User: The target is an iron-sulfur cluster assembly accessory protein from Cyanobacterium: MINLTQSAIAEIIRLKKSNSLSQSFLRIRINQGGCADLLYHLGFDEQISEGDRTFNHHEEIAIVVDEQSYNYVQDLVIDYAEDLMGGSFQYQNPQAENHCNCGISFSLASN

The starting binder is a nanobody: DVQLVESGGGLVQPGGSLRLSCAASESISRIYYMAWYRQGPGEQRELVAVILKDGRGTYADSVKGRFTISRDNAKNMVYLLMSNLRPEDTAVYYCNRGEDAPWGQGTQVTVSS

Where do they meet?

Reply: Every structure and outcome here is computed, not measured in an assay. Numbering runs sequentially along each chain, without an antibody scheme. The site centres on target strand residues Phe25, Thr54, Phe55, Asn56 and Ala62, bordered by loops bearing Gln23, Ile48, Glu50 and Glu59. All three binder CDRs and part of the framework contribute.

User: Each step alters the working design, the best binder so far. Do p.Ile28Leu, p.Leu52Asn, p.Thr58Ser and p.Ala101Gly weaken binding?

Reply: No, predicted binding looks unaffected, so the starting design stays. In CDR2, Asn52 gives up leucine's packing on target Gln23 and Phe25, while Ser58 shifts from target Gln47 and Ile48 to Phe25, perhaps compensating. Positions 28 and 101 make no lasting contact.

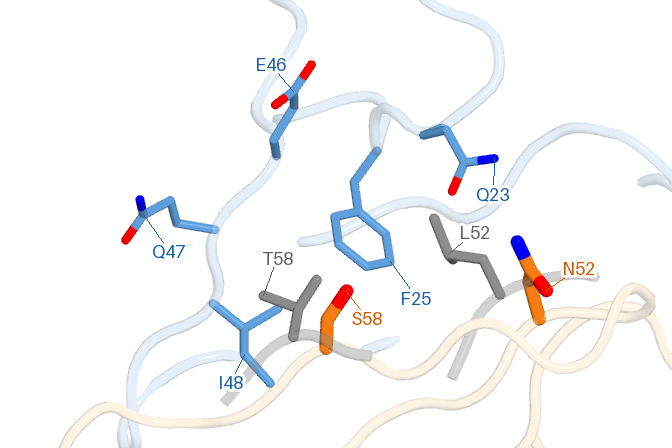
Substitutions p.Thr58Ser and p.Leu52Asn near target Gln23, Phe25 and Ile48, with old side chains gray, new ones orange and target residues blue. These views use one predicted model apiece and draw its polar contacts as dashes; the text follows the consensus of the predictions, so the two can differ.

User: Would p.Tyr33Asp, p.Thr58Leu, p.Tyr59Arg and p.Asp100Asn hurt how it sticks?

Reply: Yes, they are predicted to hurt badly, leaving no reliable pose. Tyr33 in CDR1 lies against target Thr54, Phe55, Asn56 and Ala62. A short, charged aspartate probably cannot replace that ring, though the other substitutions may contribute.

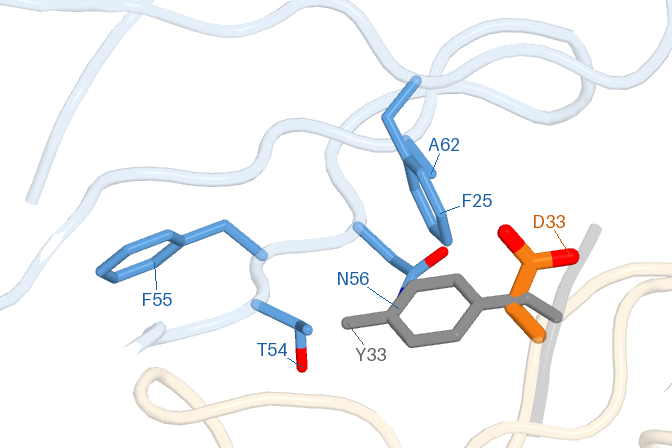
Substitution p.Tyr33Asp near target Thr54, Phe55, Asn56 and Ala62.

User: Do p.Tyr32Phe, p.Arg56Gly and p.Tyr59Phe help or hurt?

Reply: Neither, in the prediction, so they are not kept. Phe32 in CDR1 loses tyrosine's hydrogen bonds to target Lys16, Ser22 and Ser24 but still covers target Glu59 through Ala62. Gly56 in CDR2 nearly lets go of target Gln23, which binder Asp54 now hydrogen-bonds. The lost bonds seem dispensable.

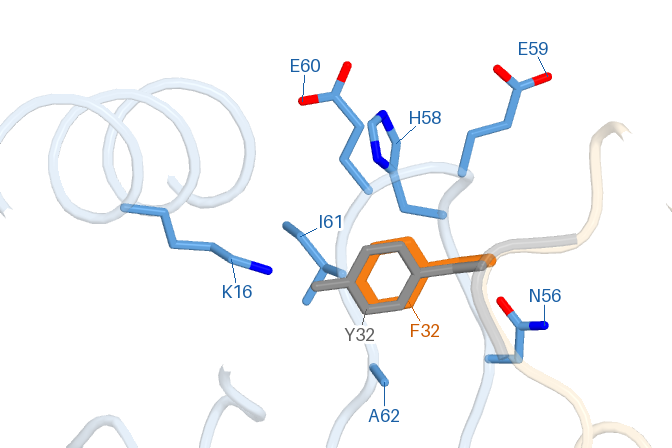
Substitution p.Tyr32Phe near target Lys16 and Glu59 through Ala62.

User: Does a variant with p.Val50Asp, p.Lys53Leu and p.Gly98Leu retain, exceed or fall short of the working design's binding?

Reply: It falls far short in the prediction, with no dependable placement. Plausible causes include putting a charge where Val50 meets hydrophobic target Phe25 and Ile48, removing Lys53's salt bridge to target Glu59, and adding CDR3 bulk beside target Thr54.

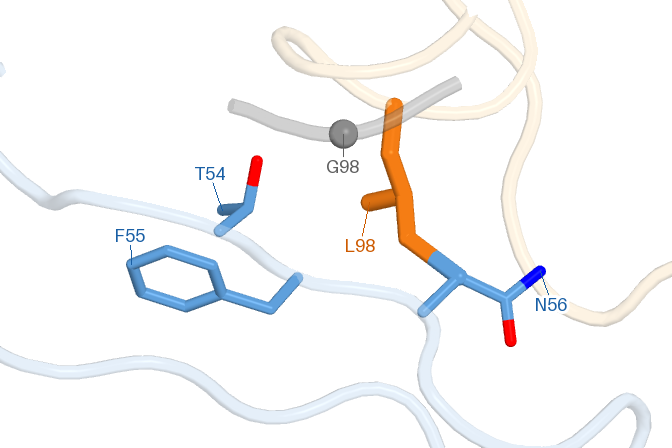
Substitution p.Gly98Leu near target Thr54, Phe55 and Asn56.

User: Do p.Tyr32Pro, p.Thr58Asn and p.Glu99Asp weaken binding?

Reply: Yes, predicted binding drops and the pose becomes uncertain. Proline may distort CDR1 while removing Tyr32's packing. In CDR3, Glu99 pairs backbones with target Thr54 and rests on target Arg53 and Phe55, which shorter aspartate may struggle to reach.

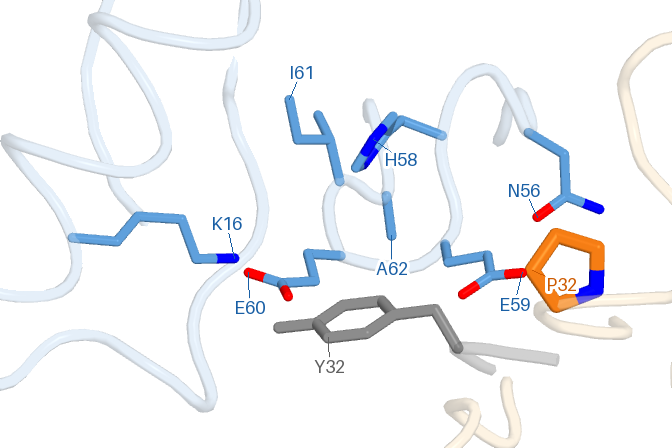
Substitution p.Tyr32Pro near target Glu59 through Ala62.

User: Would p.Tyr33Arg, p.Arg56Gly and p.Glu99Leu hurt?

Reply: Yes, a large loss is predicted, with no trustworthy pose. Gly56 was tolerated earlier, so suspicion falls on positions 33 and 99, which both hold the target strand around Thr54 and Phe55.

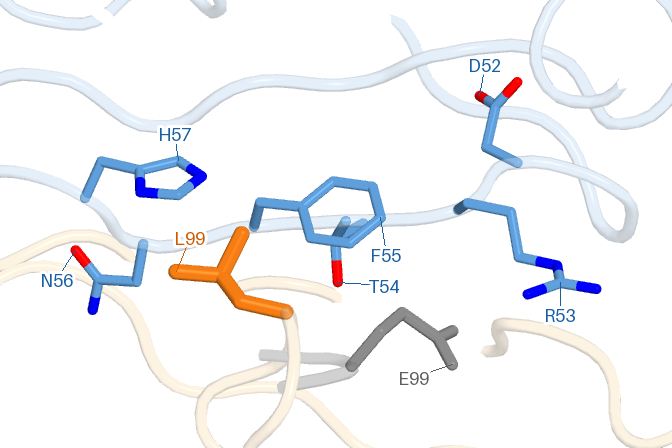
Substitution p.Glu99Leu, laid onto the earlier design's pose, near target Arg53, Thr54 and Phe55.

User: Do p.Tyr32Asp, p.Leu52Val, p.Asp54Ala and p.Arg56Met help or hurt?

Reply: They are predicted to hurt, and the binding position is unresolved. Asp32 may be repelled by target Glu59 and Glu60, while the other substitutions all alter CDR2 residues lying against target Gln23.

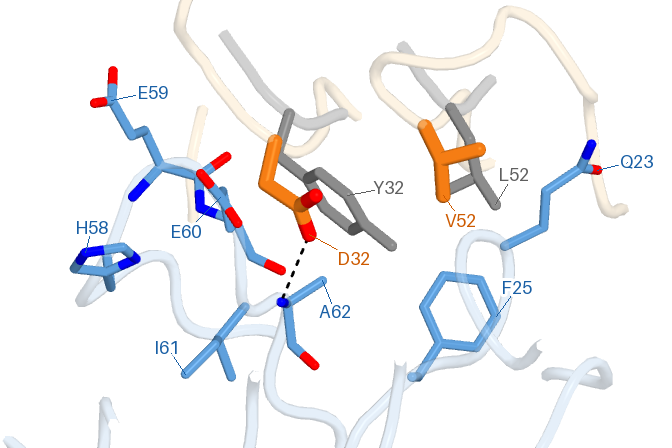
Substitutions p.Tyr32Asp and p.Leu52Val near target Gln23, Phe25, Glu59 and Glu60.

User: With p.Tyr32Asn, p.Val50Trp and p.Lys53Ser, is binding retained, exceeded or reduced?

Reply: Predicted binding is greatly reduced, and no convincing complex emerges. Tryptophan may be too large for valine's place against target Phe25 and Ile48. Tyr32's ring and Lys53's charge, both facing target Glu59, also disappear.

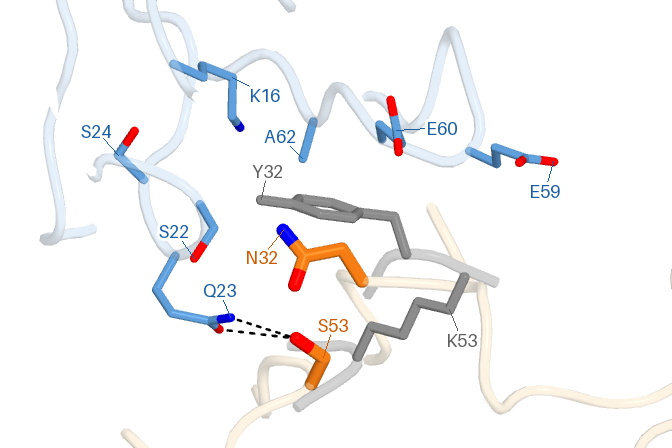
Substitutions p.Tyr32Asn and p.Lys53Ser near target Lys16, Glu59 and Glu60.

User: Do p.Arg30His, p.Tyr32Leu, p.Asp54Arg and p.Arg56Asn weaken binding?

Reply: No, it looks unchanged in the model, and the starting design stays. Leu32 preserves the packing on target Glu59 through Ala62. Positions 54 and 56 largely release target Gln23, but binder Gly55 and Thr58 gain hydrogen bonds that may offset this.

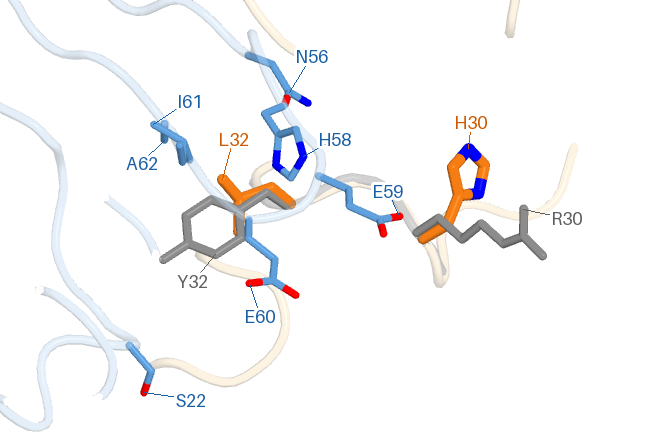
Substitutions p.Tyr32Leu and p.Arg30His near target Glu59 through Ala62.

User: Would p.Arg56Lys and p.Arg97Leu hurt?

Reply: No, they should help, according to the prediction, and both enter the working design. Lys56 keeps arginine's contacts with target Gln23 and adds a salt bridge to target Glu46. Leu97 in CDR3 loses a backbone hydrogen bond to target Asn56, while binder Tyr33 gains one. Either substitution could drive the gain.

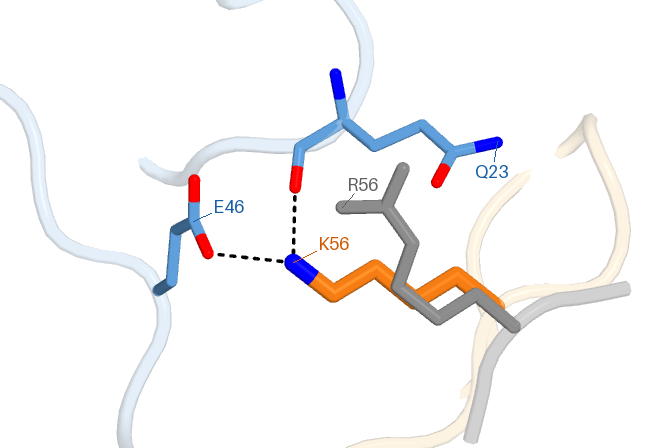
Substitution p.Arg56Lys near target Gln23 and Glu46.

User: Do p.Arg30Ser, p.Lys56Arg and p.Leu97Arg help or hurt?

Reply: They hurt predicted binding. Arg30 in CDR1 forms a salt bridge with target Glu59 in the working design, which serine cannot. Arg56 still packs on target Gln23 but loses the hydrogen bond there and the bridge to target Glu46.

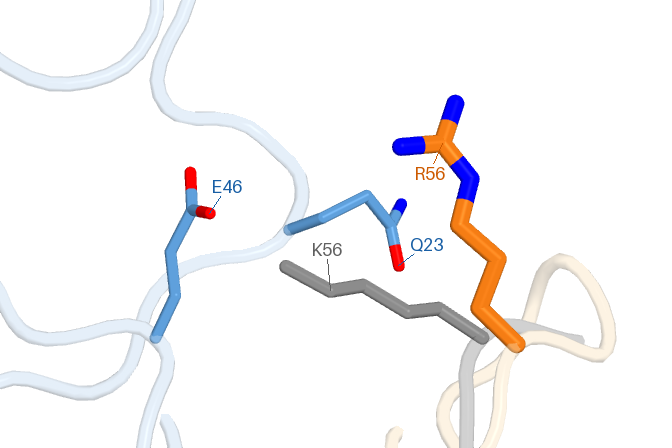
Substitution p.Lys56Arg near target Gln23 and Glu46.

User: Does a variant with p.Tyr32Ser, p.Leu52Asn and p.Tyr59Phe retain, exceed or fall short of the working design's binding?

Reply: It exceeds it in the prediction and becomes the working design. Ser32 trades broad packing for hydrogen bonds to target Asn56 and the His58 backbone. Asn52 now hydrogen-bonds target Gln23, and Phe59 only grazes target Ile48. Short polar groups seem to fit here, even though Lys56 loses its salt bridge.

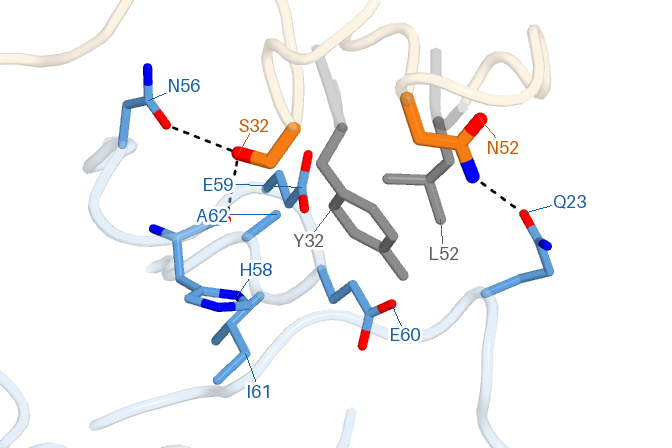
Substitutions p.Tyr32Ser and p.Leu52Asn near target Gln23, Asn56 and His58.

User: Do p.Ser32Glu, p.Asp54Gln and p.Asp100Val weaken binding?

Reply: Yes, sharply in the prediction, with no settled pose. Glu32 would bring negative charge toward target Glu59 and Glu60. The hydrogen bonds from Asp54 to target Gln23 and from Asp100 to target Met1 are also at risk.

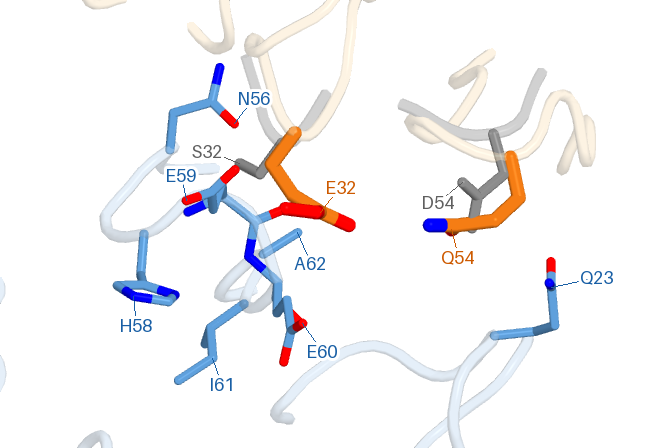
Substitutions p.Ser32Glu and p.Asp54Gln near target Gln23, Glu59 and Glu60.

User: Would p.Tyr33Arg and p.Asp54Leu hurt?

Reply: Yes, they are predicted to hurt. Arg33 still reaches target Thr54 and Ala62 but loses tyrosine's contacts with target Phe55 and Asn56. Leu54 rests on target Gln23 without aspartate's hydrogen bond. Charge again seems a poor fit at position 33.

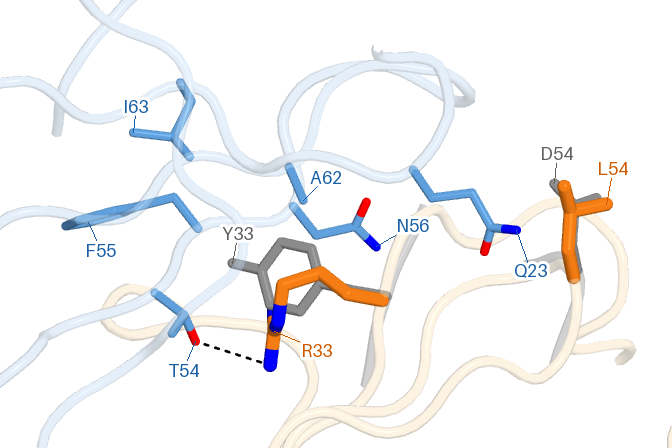
Substitutions p.Tyr33Arg and p.Asp54Leu near target Gln23, Thr54 and Ala62.

User: Do p.Lys56Arg and p.Leu97Arg, on their own, help or hurt?

Reply: They hurt predicted binding, supporting the earlier gain from this pair of positions. The direct contacts explain little: Arg56 packs on target Gln23 as lysine does, and Arg97 regains a backbone bond to target Asn56. Binder Tyr33's lost packing on target Thr54 and Phe55 may matter more.

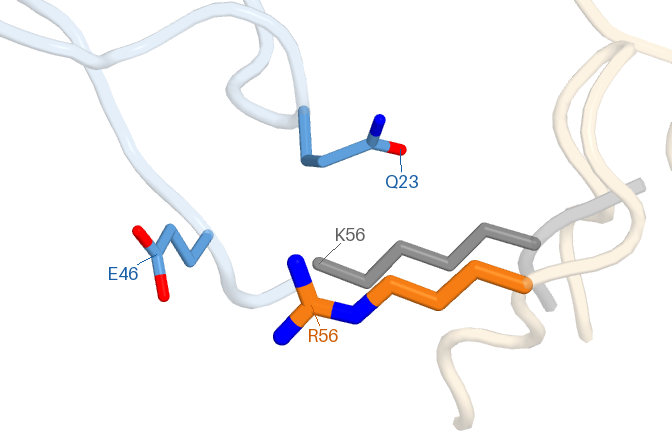
Substitution p.Lys56Arg near target Gln23 and Glu46.

User: With p.Val50Ile, p.Asn52Ile, p.Asp54Ser and p.Leu97Tyr, is binding retained, exceeded or reduced?

Reply: Predicted binding is retained, and the working design stays. Ile50 extends packing from target Phe25 to Ile48 and Thr54. Ile52 swaps a hydrogen bond for packing on target Gln23 and Phe25, while Ser54 keeps its bond to Gln23. Hydrogen bonds lost elsewhere may cancel the extra packing.

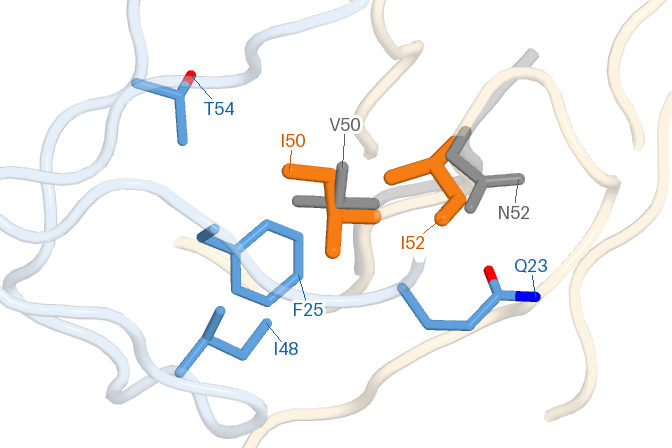
Substitutions p.Val50Ile and p.Asn52Ile near target Gln23, Phe25, Ile48 and Thr54.

User: Do p.Ser32Leu, p.Val50Phe and p.Asp54Glu weaken binding?

Reply: Yes, the model has it weaker. Leu32 packs on target Glu59 through Ala62 but forfeits serine's hydrogen bonds, and Glu54 loses the bond to target Gln23. Phe50 reaches target Ile48, yet binder Thr58 loses target Phe25, possibly through crowding.

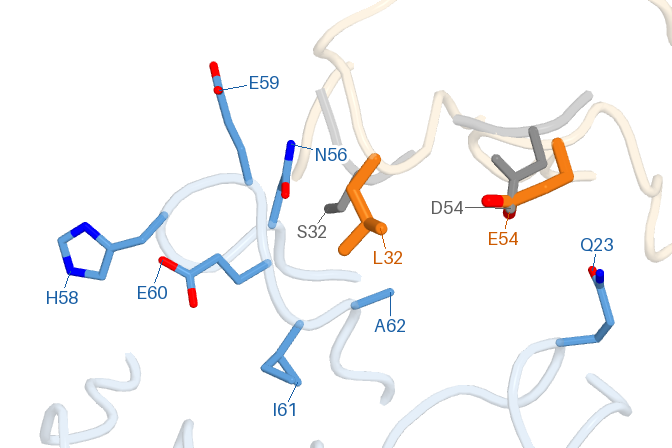
Substitutions p.Ser32Leu and p.Asp54Glu near target Gln23, Asn56 and Glu59.

User: Would p.Arg30Tyr, p.Tyr33Leu, p.Lys56Asn and p.Glu99Tyr hurt?

Reply: No, they are predicted to help, and all are carried forward. Leu33 packs on target Phe25, Thr54 and Ala62, a largely nonpolar patch, while neighbouring Ser32 gains hydrogen bonds. Binder Asn56 hydrogen-bonds target Gln23. Tyr30 and Tyr99 give up salt bridges but lie against target Glu59 and against target Arg53, Phe55 and Tyr70, respectively. No single substitution can claim the gain.

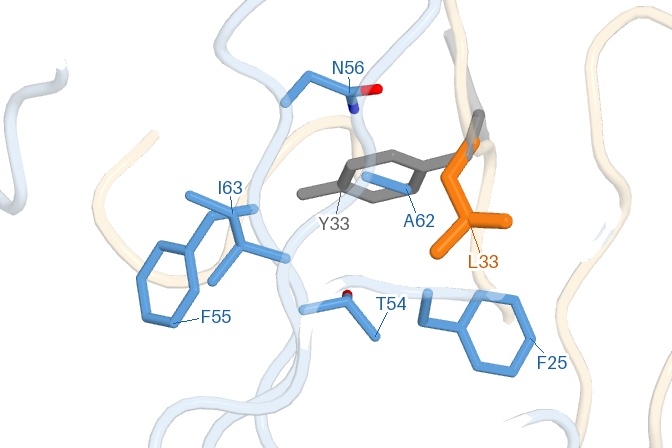
Substitution p.Tyr33Leu near target Phe25, Thr54 and Ala62.

User: Do p.Tyr30Leu, p.Ser32Leu, p.Leu97Phe and p.Tyr99Lys help or hurt?

Reply: They hurt predicted binding severely. Lys99 loses tyrosine's packing and the backbone bond to target Thr54, perhaps repelled by target Arg53. Leu32 again sacrifices serine's hydrogen bonds, and Leu30 leaves target Glu59. Phe97 keeps its backbone bond to target Asn56.

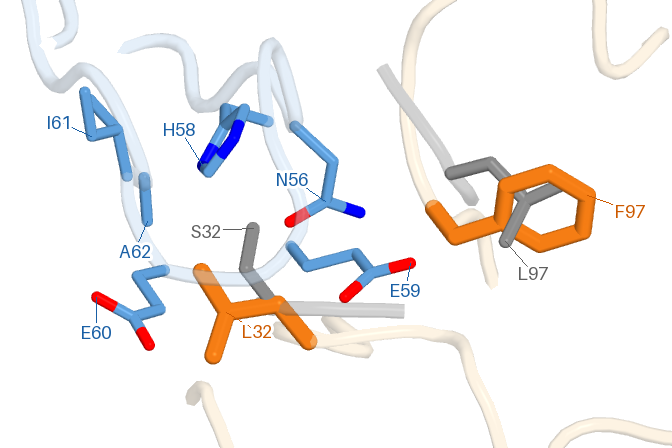
Substitutions p.Ser32Leu and p.Leu97Phe near target Asn56 and Glu59.

User: Which design is best overall?

Reply: The one from the step introducing Leu33 and Tyr99, predicted to bind far better than the start, with a confidently modelled interface: DVQLVESGGGLVQPGGSLRLSCAASESISYISLMAWYRQGPGEQRELVAVINKDGNGTFADSVKGRFTISRDNAKNMVYLLMSNLRPEDTAVYYCNLGYDAPWGQGTQVTVSS

It carries p.Arg30Tyr, p.Tyr32Ser, p.Tyr33Leu, p.Leu52Asn, p.Arg56Asn, p.Tyr59Phe, p.Arg97Leu and p.Glu99Tyr.

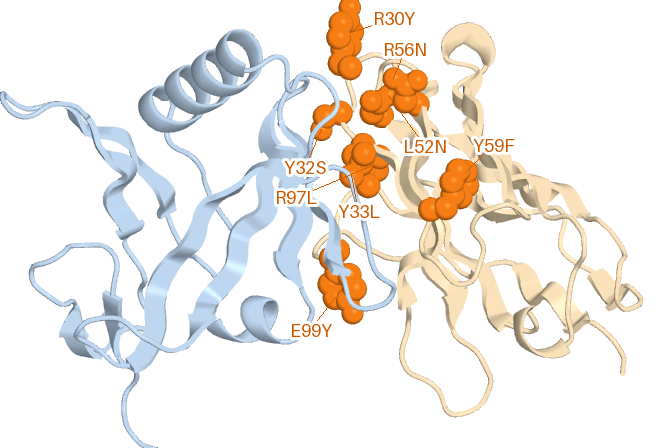
The whole final complex, with target pale blue, binder pale orange and side chains that differ from the start as orange spheres.

User: What does this target want from a binder?

Reply: The predictions favor a close hold on the target strand from Arg53 to Asn56. That means leucine or tyrosine at binder position 33, tyrosine at 99 to cover target Arg53, Phe55 and Tyr70, and serine at 32 for hydrogen bonds, with leucine rather than arginine at 97.

In CDR2, they favor valine or isoleucine at 50 against target Phe25 and Ile48, lysine at 53 opposite target Glu59, and short polar residues at 52, 54 and 56 around target Gln23, although that cluster tolerates alternatives. The framework contacts, never substituted, include binder Tyr37 with target Thr54, and binder Leu47 and Ser62 with target Glu50.

They disfavor acids at binder position 32, charge at 33, charge or aromatic bulk at 50, lysine at 99 and removal of Lys53. Because substitutions come in groups, each preference remains an inference.